Polar edges around a greasy groove: questions and answers on a minibinder for a TumE family protein

What does this site ask of a binder? The target is a TumE family protein of a toxin-antitoxin system, from Gammaproteobacteria. Its binding surface joins helices to the edge of a strand, and it mixes bulky hydrophobic side chains with acidic and amide ones. A binder has to cover the greasy part without stranding the polar groups beside it. The structures and outcomes here are all computed, not measured, and any predicted effect on binding may be mistaken.

Target sequence: MNPDQGMENLLEMNGWIIQQERGYWVRLEAWRVEPSEHIPHGIRYNLTLHDHHNQRLMGFDNAHVPKAGRKRGYKGRIVEYDHQHTDMNCKGEPYCFESPAQLIEDFWTAVDDCLKKHGVIG

Starting minibinder, 70 residues: MTKEELIEKGKEKFRELYEEIKRNGGFLLFREGDIKFFFLILKDGVIIIVRREDESNALFEVVPLKEVLQ

This is the structural model for those sequences.
């Protein structure tokens, strides 16, 4: 896949809501931003899973800057710092963005795991 | 068109576009009329998402490749 085509596919899904079993649901958000050291590919994204009370259970996003990134990361390493959230009280964990297709596959794997953990699917 | 019919249409489109989807790295968004189809080939399955242009809600199915390609 052409990398530009994968990014356009991701952007096209912005605002999609995807129903899951038992009133759980997924929201996909993606939009263009000015490329920067934090987001060199120029795409902000926020992919989230919610329960039937509209509580966020987990999500993948790249809205957070690592604590050391502005002082150390810009000089010591090039970082796009993506966060994965895997339950209601999850702390953000680093996620390395590789491609739009890999992002979507990883997100749905995490959704599937979360739904199984909550007894929503088998 | 019913929810079931839309999903079946998505499966039919996946079969029609299978070679093109593979050429695009297993990831293709395709539009036909007012319907958008999203396909992502997984190891043993395919994610099929179908959405009407004027709606934000999409229909979703994960189908085993063996079943959808029969």
């Amino acid at each position: 896949m052409n990398p530009d085509q994968g990014m356009e596919n991701l952007l096209e899904m912005n605002g999609w809501i995807i129903q899951q079993e038992r009133g759980y649901w997924v929201r996909l958000e993606a939009w263009r931003v000015e490329p920067s050291e934090h987001i060199p590919h120029g795409i902000r994204y926020n992919l989230t899973l919610h329960d039937h009370h509209n509580q966020r259970l987990m999500g993948f996003d790249n809205a957070h800057v690592p604590k050391a990134g502005r002082k150390r990361g810009y000089k010591g390493r090039i970082v796009e710092y993506d966060h994965q959230h895997t339950d209601m009280n999850c702390k953000g964990e680093p996620y390395c963005f590789e491609s739009p297709a890999q992002l979507i596959e990883d997100f749905w794997t995490a959704v599937d795991d979360c739904l199984k953990k909550h007894g929503v699917i088998g | 068109m019913t929810k079931e019919e839309l999903i079946e249409k998505g499966k039919e489109k996946f079969r029609e576009l299978y070679e093109e989807i593979k050429r695009n790295g297993g990831f293709l968004l395709f539009r036909e009329g007012d319907i958008k189809f999203f396909f992502l080939i997984l190891k043993d399955g395919v994610i099929i998402i179908v959405r009407r242009e004027d709606e934000s809600n999409a229909l979703f199915e994960v189908v085993p490749l063996k079943e959808v390609l029969q």

How does the first parent sit there? Its strands lay Phe27, Leu29, Phe38, Leu40, Leu42, Ile47, Ile49 and Phe60 over target residues that include Met13, Trp16, Ile18, Ile104 and Trp108. Binder Lys36 forms a salt bridge with target Glu12, and the backbones of binder Ser56 and Ala58 hydrogen-bond with target Ile17.

The first round combines Ala58Tyr and Phe60Glu on the last strand. Ala58 pairs with target Ile17 through its backbone; Phe60 packs against target Ile18 and Trp108. Does the binder become less sticky toward the target?
Prediction: Yes, less sticky, so the parent stays. The model finds no dependable placement for either new residue. Bulk at 58 and charge at 60, facing hydrophobic neighbors, are both plausible causes, and the pair cannot separate them.

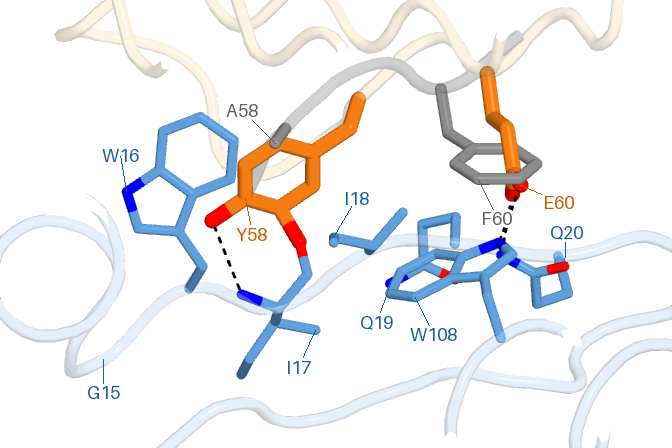
Close-up of Ala58Tyr and Phe60Glu with target Trp16, Ile17, Ile18 and Trp108; old side chains are gray, new ones orange, target residues blue. Throughout, dashed lines are the polar contacts of just the one model drawn; the text goes by what most predictions agree on, which may be fewer bonds.

Next come Phe38Met and Ala58Val together. Phe38, on the second strand, packs on target Met13, Trp16 and Ile104; Ala58 has its backbone bond to Ile17. Is the double mutant an improvement over the parent?
Prediction: No, it's on par, and the parent is kept. Met38 still covers Met13 and Trp16, while Val58 makes only slight contact with Ile17 and Ile18. The Ile17 backbone bonds of 56 and 58 disappear, but binder Phe27 reaches Ile104 and Leu40 reaches Trp108, which may compensate.

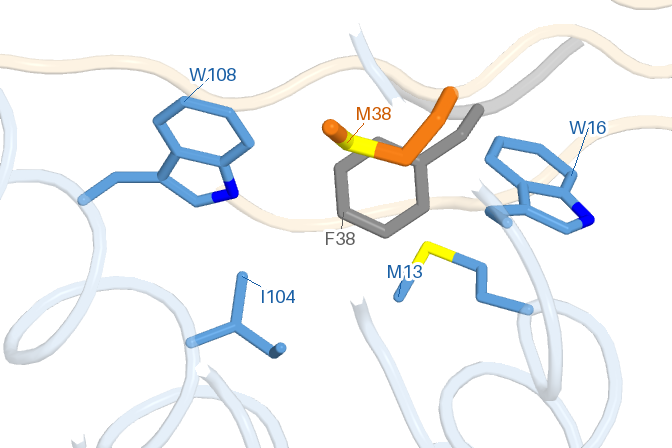
Close-up of Phe38Met with target Met13, Trp16, Ile104 and Trp108.

Phe27Leu is tried alone. Phe27, on the first strand, touches target Gly6, Asn9, Pro100 and Ala101. Is this variant going to bind the target worse?
Prediction: No, about equally, and the parent does not change. Leu27 rests on Met1, Asn9 and Ala101. One hydrophobic side chain probably stands in for another here, without needing the aromatic ring.

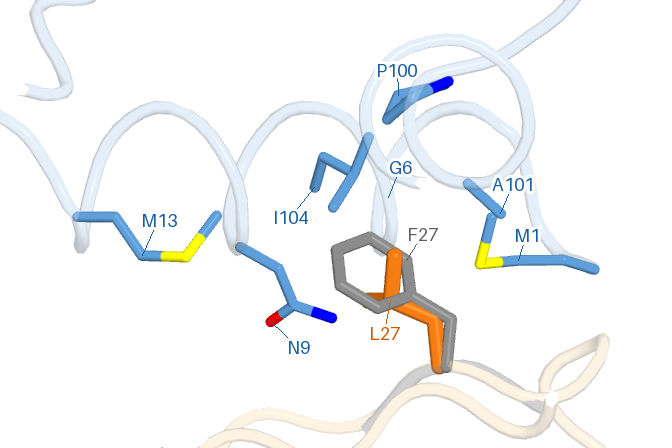
Close-up of Phe27Leu with target Met1, Gly6, Asn9, Pro100 and Ala101.

Gly25Leu alters the loop before that strand, where Gly25 only grazes target Met1. How does it look for binding?
Prediction: Poor; binding deteriorates, and the parent remains. Leu25 has no reliable modelled position, so contacts don't explain the loss. A likely factor is the added bulk where glycine had none.

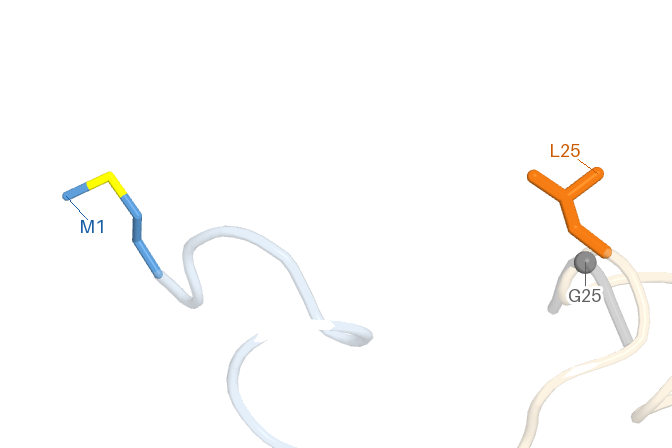
Close-up of Gly25Leu with target Met1.

Now Phe27Tyr is paired with Leu40Ile. Phe27 keeps its contacts with target Gly6, Asn9, Pro100 and Ala101; Leu40, on the second strand, packs on Ile104 and Glu105. Is the pair predicted to strengthen or weaken binding?
Prediction: It weakens it, by a wide margin, and the parent stands. Neither new side chain is placed with confidence. The contacts give no reason, and the pairing hides which mutation matters more.

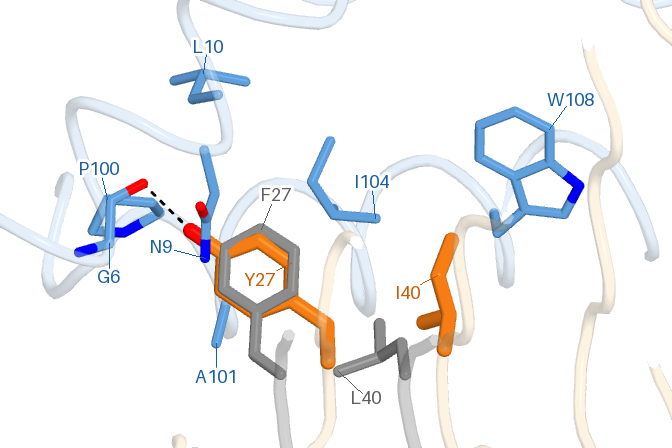
Close-up of Phe27Tyr and Leu40Ile with target Gly6, Asn9, Ala101, Ile104 and Trp108.

Leu29Thr changes a first-strand residue that packs on target Glu12 and Trp16. Does it weaken binding?
Prediction: No, binding looks unaffected; the parent is retained. Thr29 hydrogen-bonds to Asn9 through both backbone and side chain and still touches Glu12, but gives up Trp16. Polar contact probably offsets lost greasy contact.

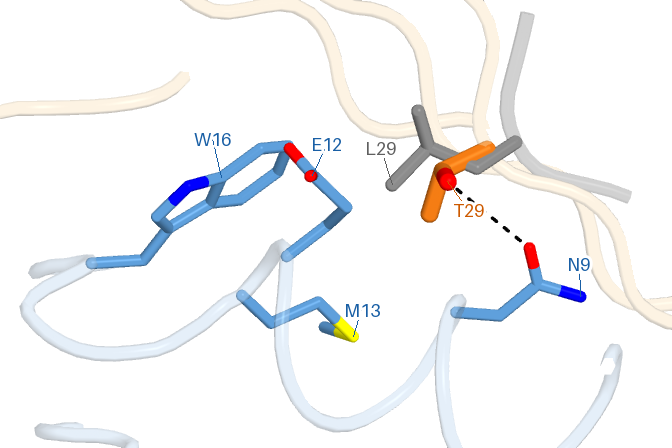
Close-up of Leu29Thr with target Asn9, Glu12, Met13 and Trp16.

Arg51Lys and Ser56Glu arrive together. Arg51, on the third strand, lies against target Trp16; Ser56, in a loop, bonds backbone to backbone with Ile17. Does this double mutant become less sticky toward the target?
Prediction: No, it becomes stickier, and it is the new parent. Lys51 still packs on Trp16, and Glu56 packs on Ile17 in place of the backbone bond. Nearby binder Asn57 gains a hydrogen bond to Gln19, which may help. Credit is shared between the two mutations.

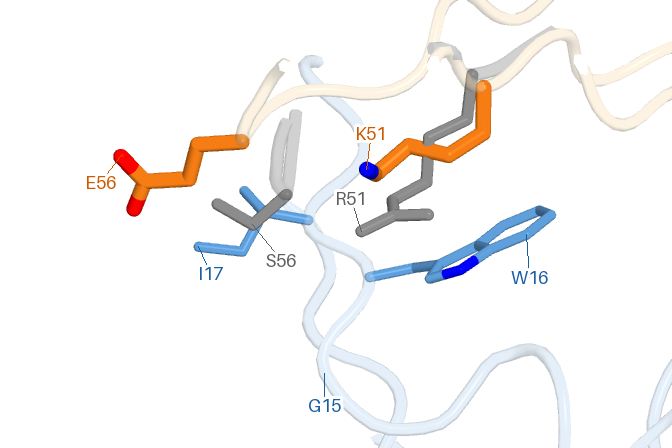
Close-up of Arg51Lys and Ser56Glu with target Gly15, Trp16 and Ile17.

Gly25Phe returns to the loop glycine, which has no steady target contact in this parent. Is it an improvement?
Prediction: No, it's a step backward, and the parent holds. Phe25 does pack on target Met1, yet that contact doesn't pay. As with leucine, bulk at this position is the likely problem.

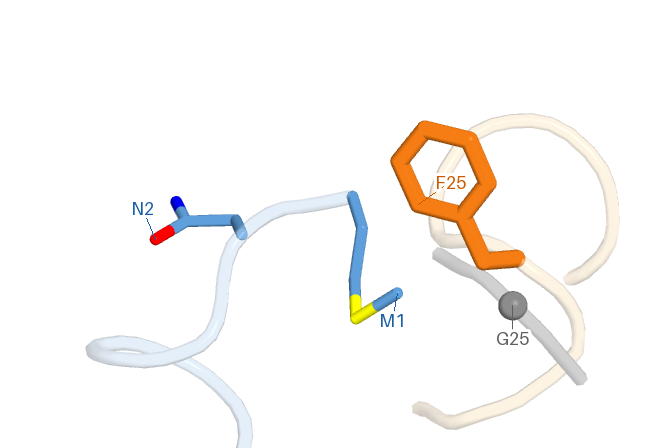
Close-up of Gly25Phe with target Met1 and Asn2.

Ile49Ala comes with Lys51Arg, both on the third strand. Ile49 packs on target Trp16 and Ile18; Lys51 packs on Trp16. Is the variant going to bind the target worse?
Prediction: Yes, worse; the parent is unchanged. Ala49 scarcely meets Trp16, whereas Arg51 holds its contact there. The lost hydrophobic surface at 49 is the likelier cause, though Lys51Arg isn't tested alone.

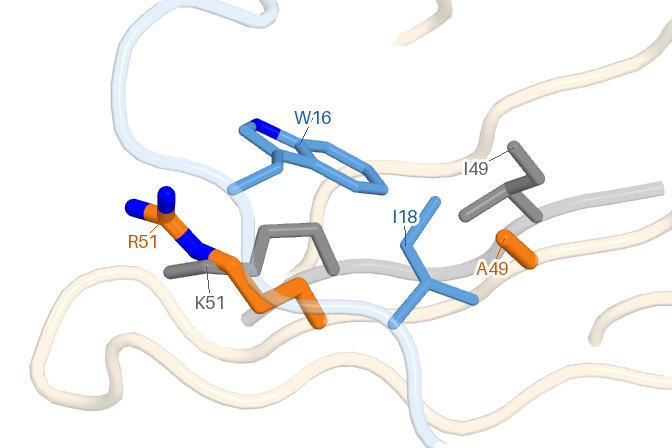
Close-up of Ile49Ala and Lys51Arg with target Trp16 and Ile18.

Phe27Leu reappears, now with Ala58Lys. Phe27 packs on target Gly6, Asn9, Pro100 and Ala101, and Ala58 pairs with Ile17 through its backbone. How does the combination look for binding?
Prediction: Poor; binding deteriorates sharply, and the parent stays in place. Neither residue settles in the model. Because Phe27Leu alone was neutral in an earlier parent, suspicion falls on the long, charged Lys58, without proof.

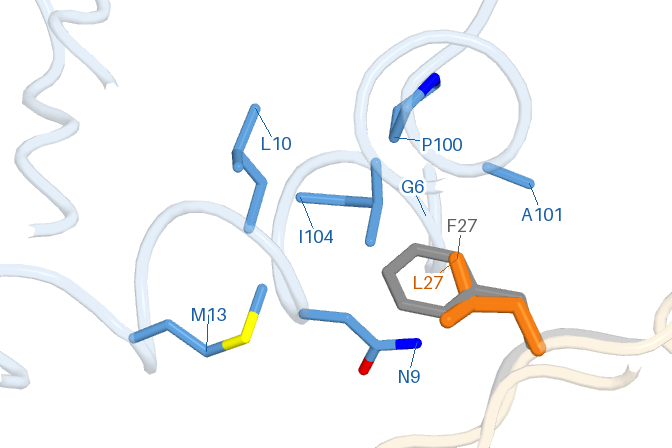
Close-up of Phe27Leu, laid onto the earlier design's pose, with target Gly6, Asn9, Met13, Pro100, Ala101 and Ile104.

Gly45Glu sits at the start of the third strand, where Gly45 has no steady contact with the target. Is it predicted to strengthen or weaken binding?
Prediction: It strengthens it, and this variant becomes the parent. Glu45 has no steady contact either. Elsewhere, binder Phe27 moves toward Ile104, Leu29 toward Met13 and Leu40 toward Trp108, but these shifts don't clearly explain the gain.

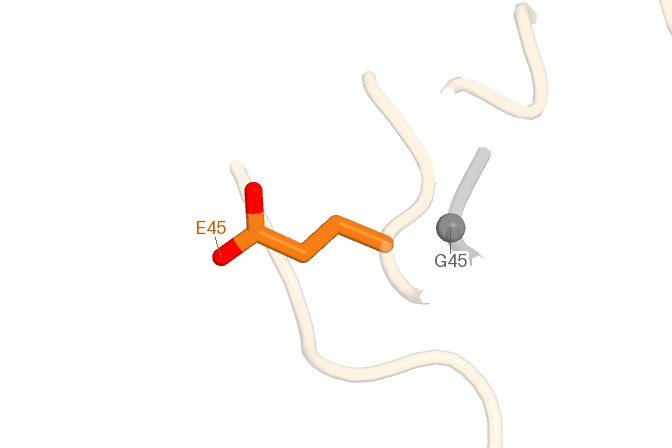
Close-up of Gly45Glu, with no target residue close enough to be drawn.

Leu42Phe enlarges a second-strand side chain that lightly touches target Glu105, Trp108 and Thr109. Does it weaken binding?
Prediction: Yes, it does, so the parent carries on. Phe42 packs on Thr109, while binder Leu29 loses Glu12 and Met13 and Lys36 loses its packing on Glu12. The larger ring may disturb its neighbors.

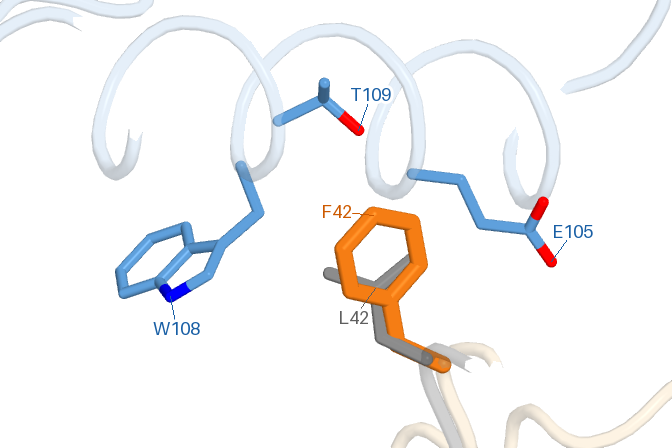
Close-up of Leu42Phe with target Glu105, Trp108 and Thr109.

Lys51Arg is joined by Phe60Tyr. Lys51 packs on target Trp16; Phe60 packs on Ile18, Gln20 and Trp108. Does this variant become less sticky toward the target?
Prediction: Yes, much less sticky, and the parent is kept. Both new residues touch the same target residues as before, so the direct contacts don't explain the size of the drop. Binder Leu29 and Lys36 lose packing on Glu12, and binder Glu45 now lies near like-charged Asp112.

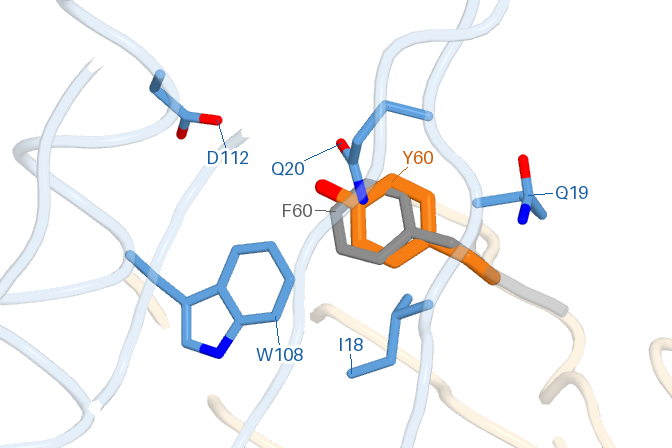
Close-up of Phe60Tyr with target Ile18, Gln19, Gln20, Trp108 and Asp112.

Lys36Pro replaces the second-strand lysine that packs on target Glu12 and Trp16 and forms the salt bridge with Glu12. Is it an improvement over the parent?
Prediction: No, it's a step backward; the parent remains. Pro36 still packs on Trp16 but leaves Glu12 without its partner. Losing that opposite charge is a likely reason.

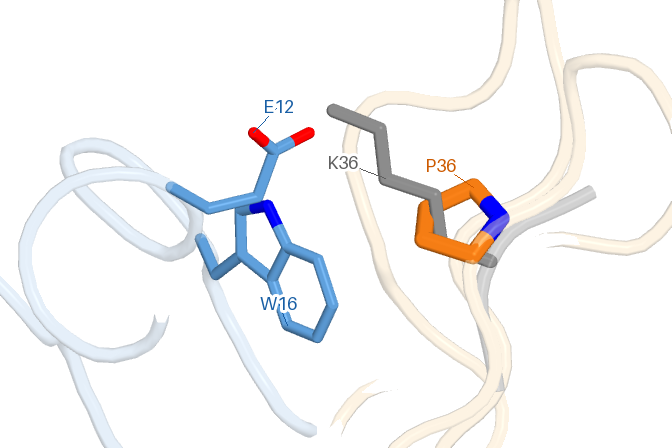
Close-up of Lys36Pro with target Glu12 and Trp16.

Leu29Gln and Lys36Val change neighboring strands. Leu29 packs on target Asn9, Glu12, Met13 and Trp16; Lys36 has its salt bridge with Glu12. Is the pair going to bind the target worse?
Prediction: Yes, far worse, and the parent stands. Gln29 keeps only Glu12, and Val36 keeps only Trp16. The missing positive charge beside Glu12 probably hurts again, though Gln29 may share the blame.

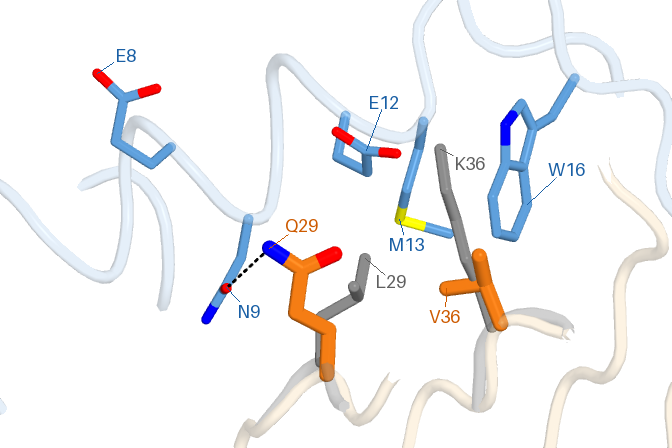
Close-up of Leu29Gln and Lys36Val with target Glu8, Asn9, Glu12, Met13 and Trp16.

Leu29Arg and Phe60Asn are made together. Leu29 has the same four target neighbors, Asn9, Glu12, Met13 and Trp16; Phe60 packs on Ile18, Gln20 and Trp108. How do they look for binding?
Prediction: Promising: binding improves, and the double mutant becomes the parent. The Arg29 side chain hydrogen-bonds to the backbone of Glu8 and packs on Glu8, Asn9 and Glu12. Asn60 hydrogen-bonds to Gln20 and keeps Ile18 and Trp108. Positive charge near acidic residues probably helps, but the two mutations aren't separated.

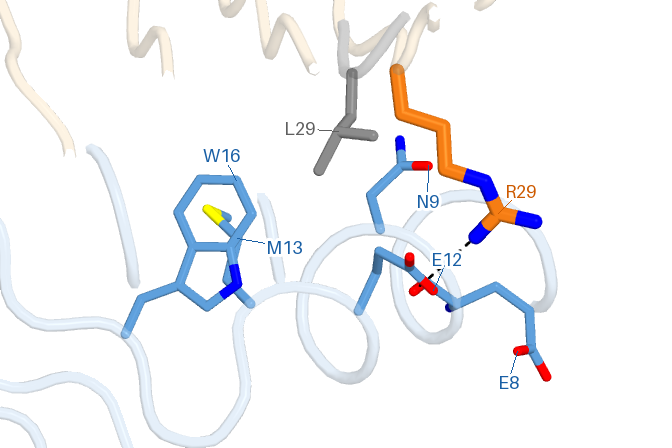
Close-up of Leu29Arg with target Glu8, Asn9, Glu12, Met13 and Trp16.

Leu42Val is combined with Ala58Gly. Leu42 packs on target Glu105; Ala58 packs on Trp16 and Ile18 and shares backbone bonds with Ile17 and Gln19. Is binding predicted to strengthen or weaken?
Prediction: Neither; it stays about the same, and so does the parent. Val42 keeps Glu105. Gly58 keeps both backbone partners but loses its side-chain packing, apparently at little cost.

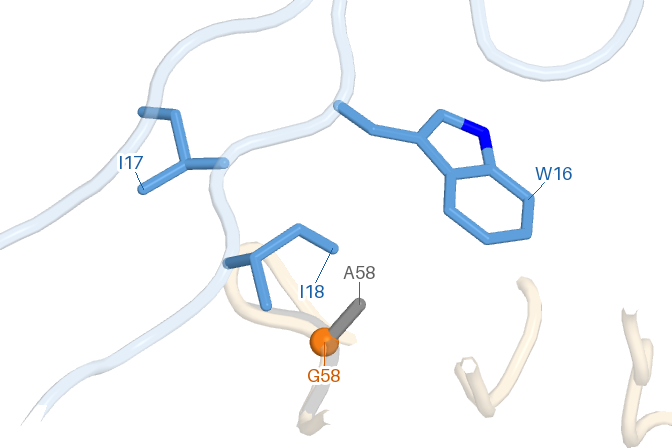
Close-up of Ala58Gly with target Trp16, Ile17 and Ile18.

Phe27Gln puts an amide where Phe27 packs on target Gly6, Asn9, Pro100 and Ala101 and its backbone bonds to Asn9. Does it weaken binding?
Prediction: No, it strengthens it, and the variant takes over as parent. The Gln27 side chain hydrogen-bonds to the backbone of Ala101 and packs on Ala101 and Ile104. Binder Arg29 also gains a salt bridge with Glu8. A polar side chain that finds a polar partner is the likely benefit.

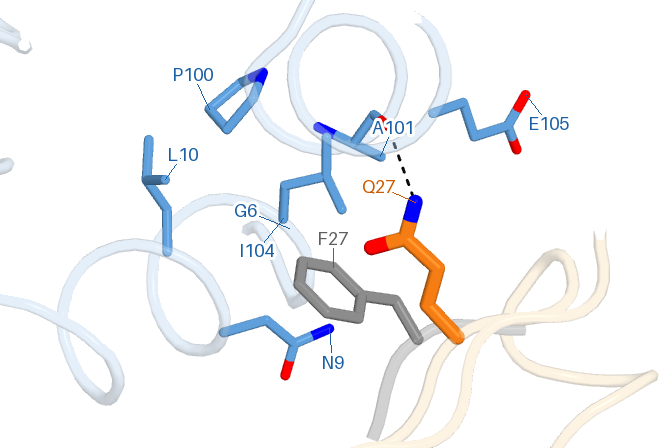
Close-up of Phe27Gln with target Gly6, Asn9, Pro100, Ala101 and Ile104.

Which design ends up best? It is this last one, carrying Phe27Gln, Leu29Arg, Gly45Glu, Arg51Lys, Ser56Glu and Phe60Asn, and it is predicted to bind far better than the start.

Final sequence: MTKEELIEKGKEKFRELYEEIKRNGGQLRFREGDIKFFFLILKDEVIIIVKREDEENALNEVVPLKEVLQ

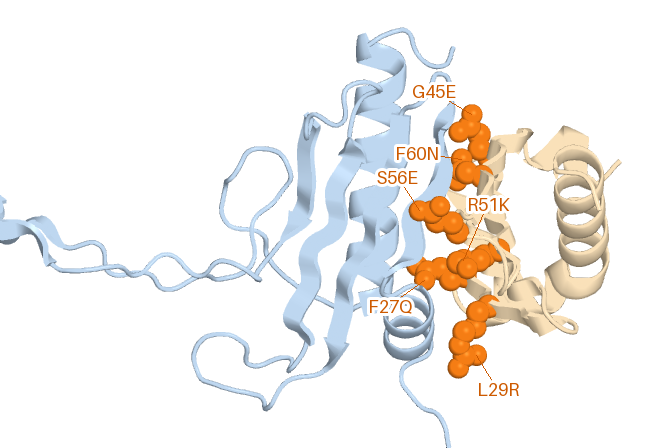
The whole final complex, target pale blue and binder pale orange, with side chains that differ from the start as orange spheres.

So what does this target want from a binder? The predictions favor a hydrophobic core with polar, well-partnered edges. Binder positions 38, 40, 42, 47 and 49 carry the greasy contacts around target Met13, Trp16, Ile18, Ile104 and Trp108. Medium-sized side chains suit most of them: Phe at 42 loses, and trimming 49 to Ala probably does too, though it was tested with a second mutation.

Position 36 favors lysine, paired with target Glu12; both replacements lose. Position 29 seems to favor arginine near Glu8 and Glu12, and 60 seems to favor asparagine beside Gln20, but those two were tested together. Position 27 tolerates leucine and does better with glutamine. Position 58 is best kept small, since Tyr and Lys appear only in losing pairs, while Gly and Val appear in neutral ones. Position 25 favors glycine over large hydrophobic residues. Lys51 and Glu56 gain together, and Glu45 helps for reasons the contacts leave open.

What is best avoided? Bulk in the loop at 25, removal of the charge at 36, and the assumption that preserved contacts mean preserved binding: the round with Lys51Arg and Phe60Tyr keeps its direct contacts and is still predicted to lose badly.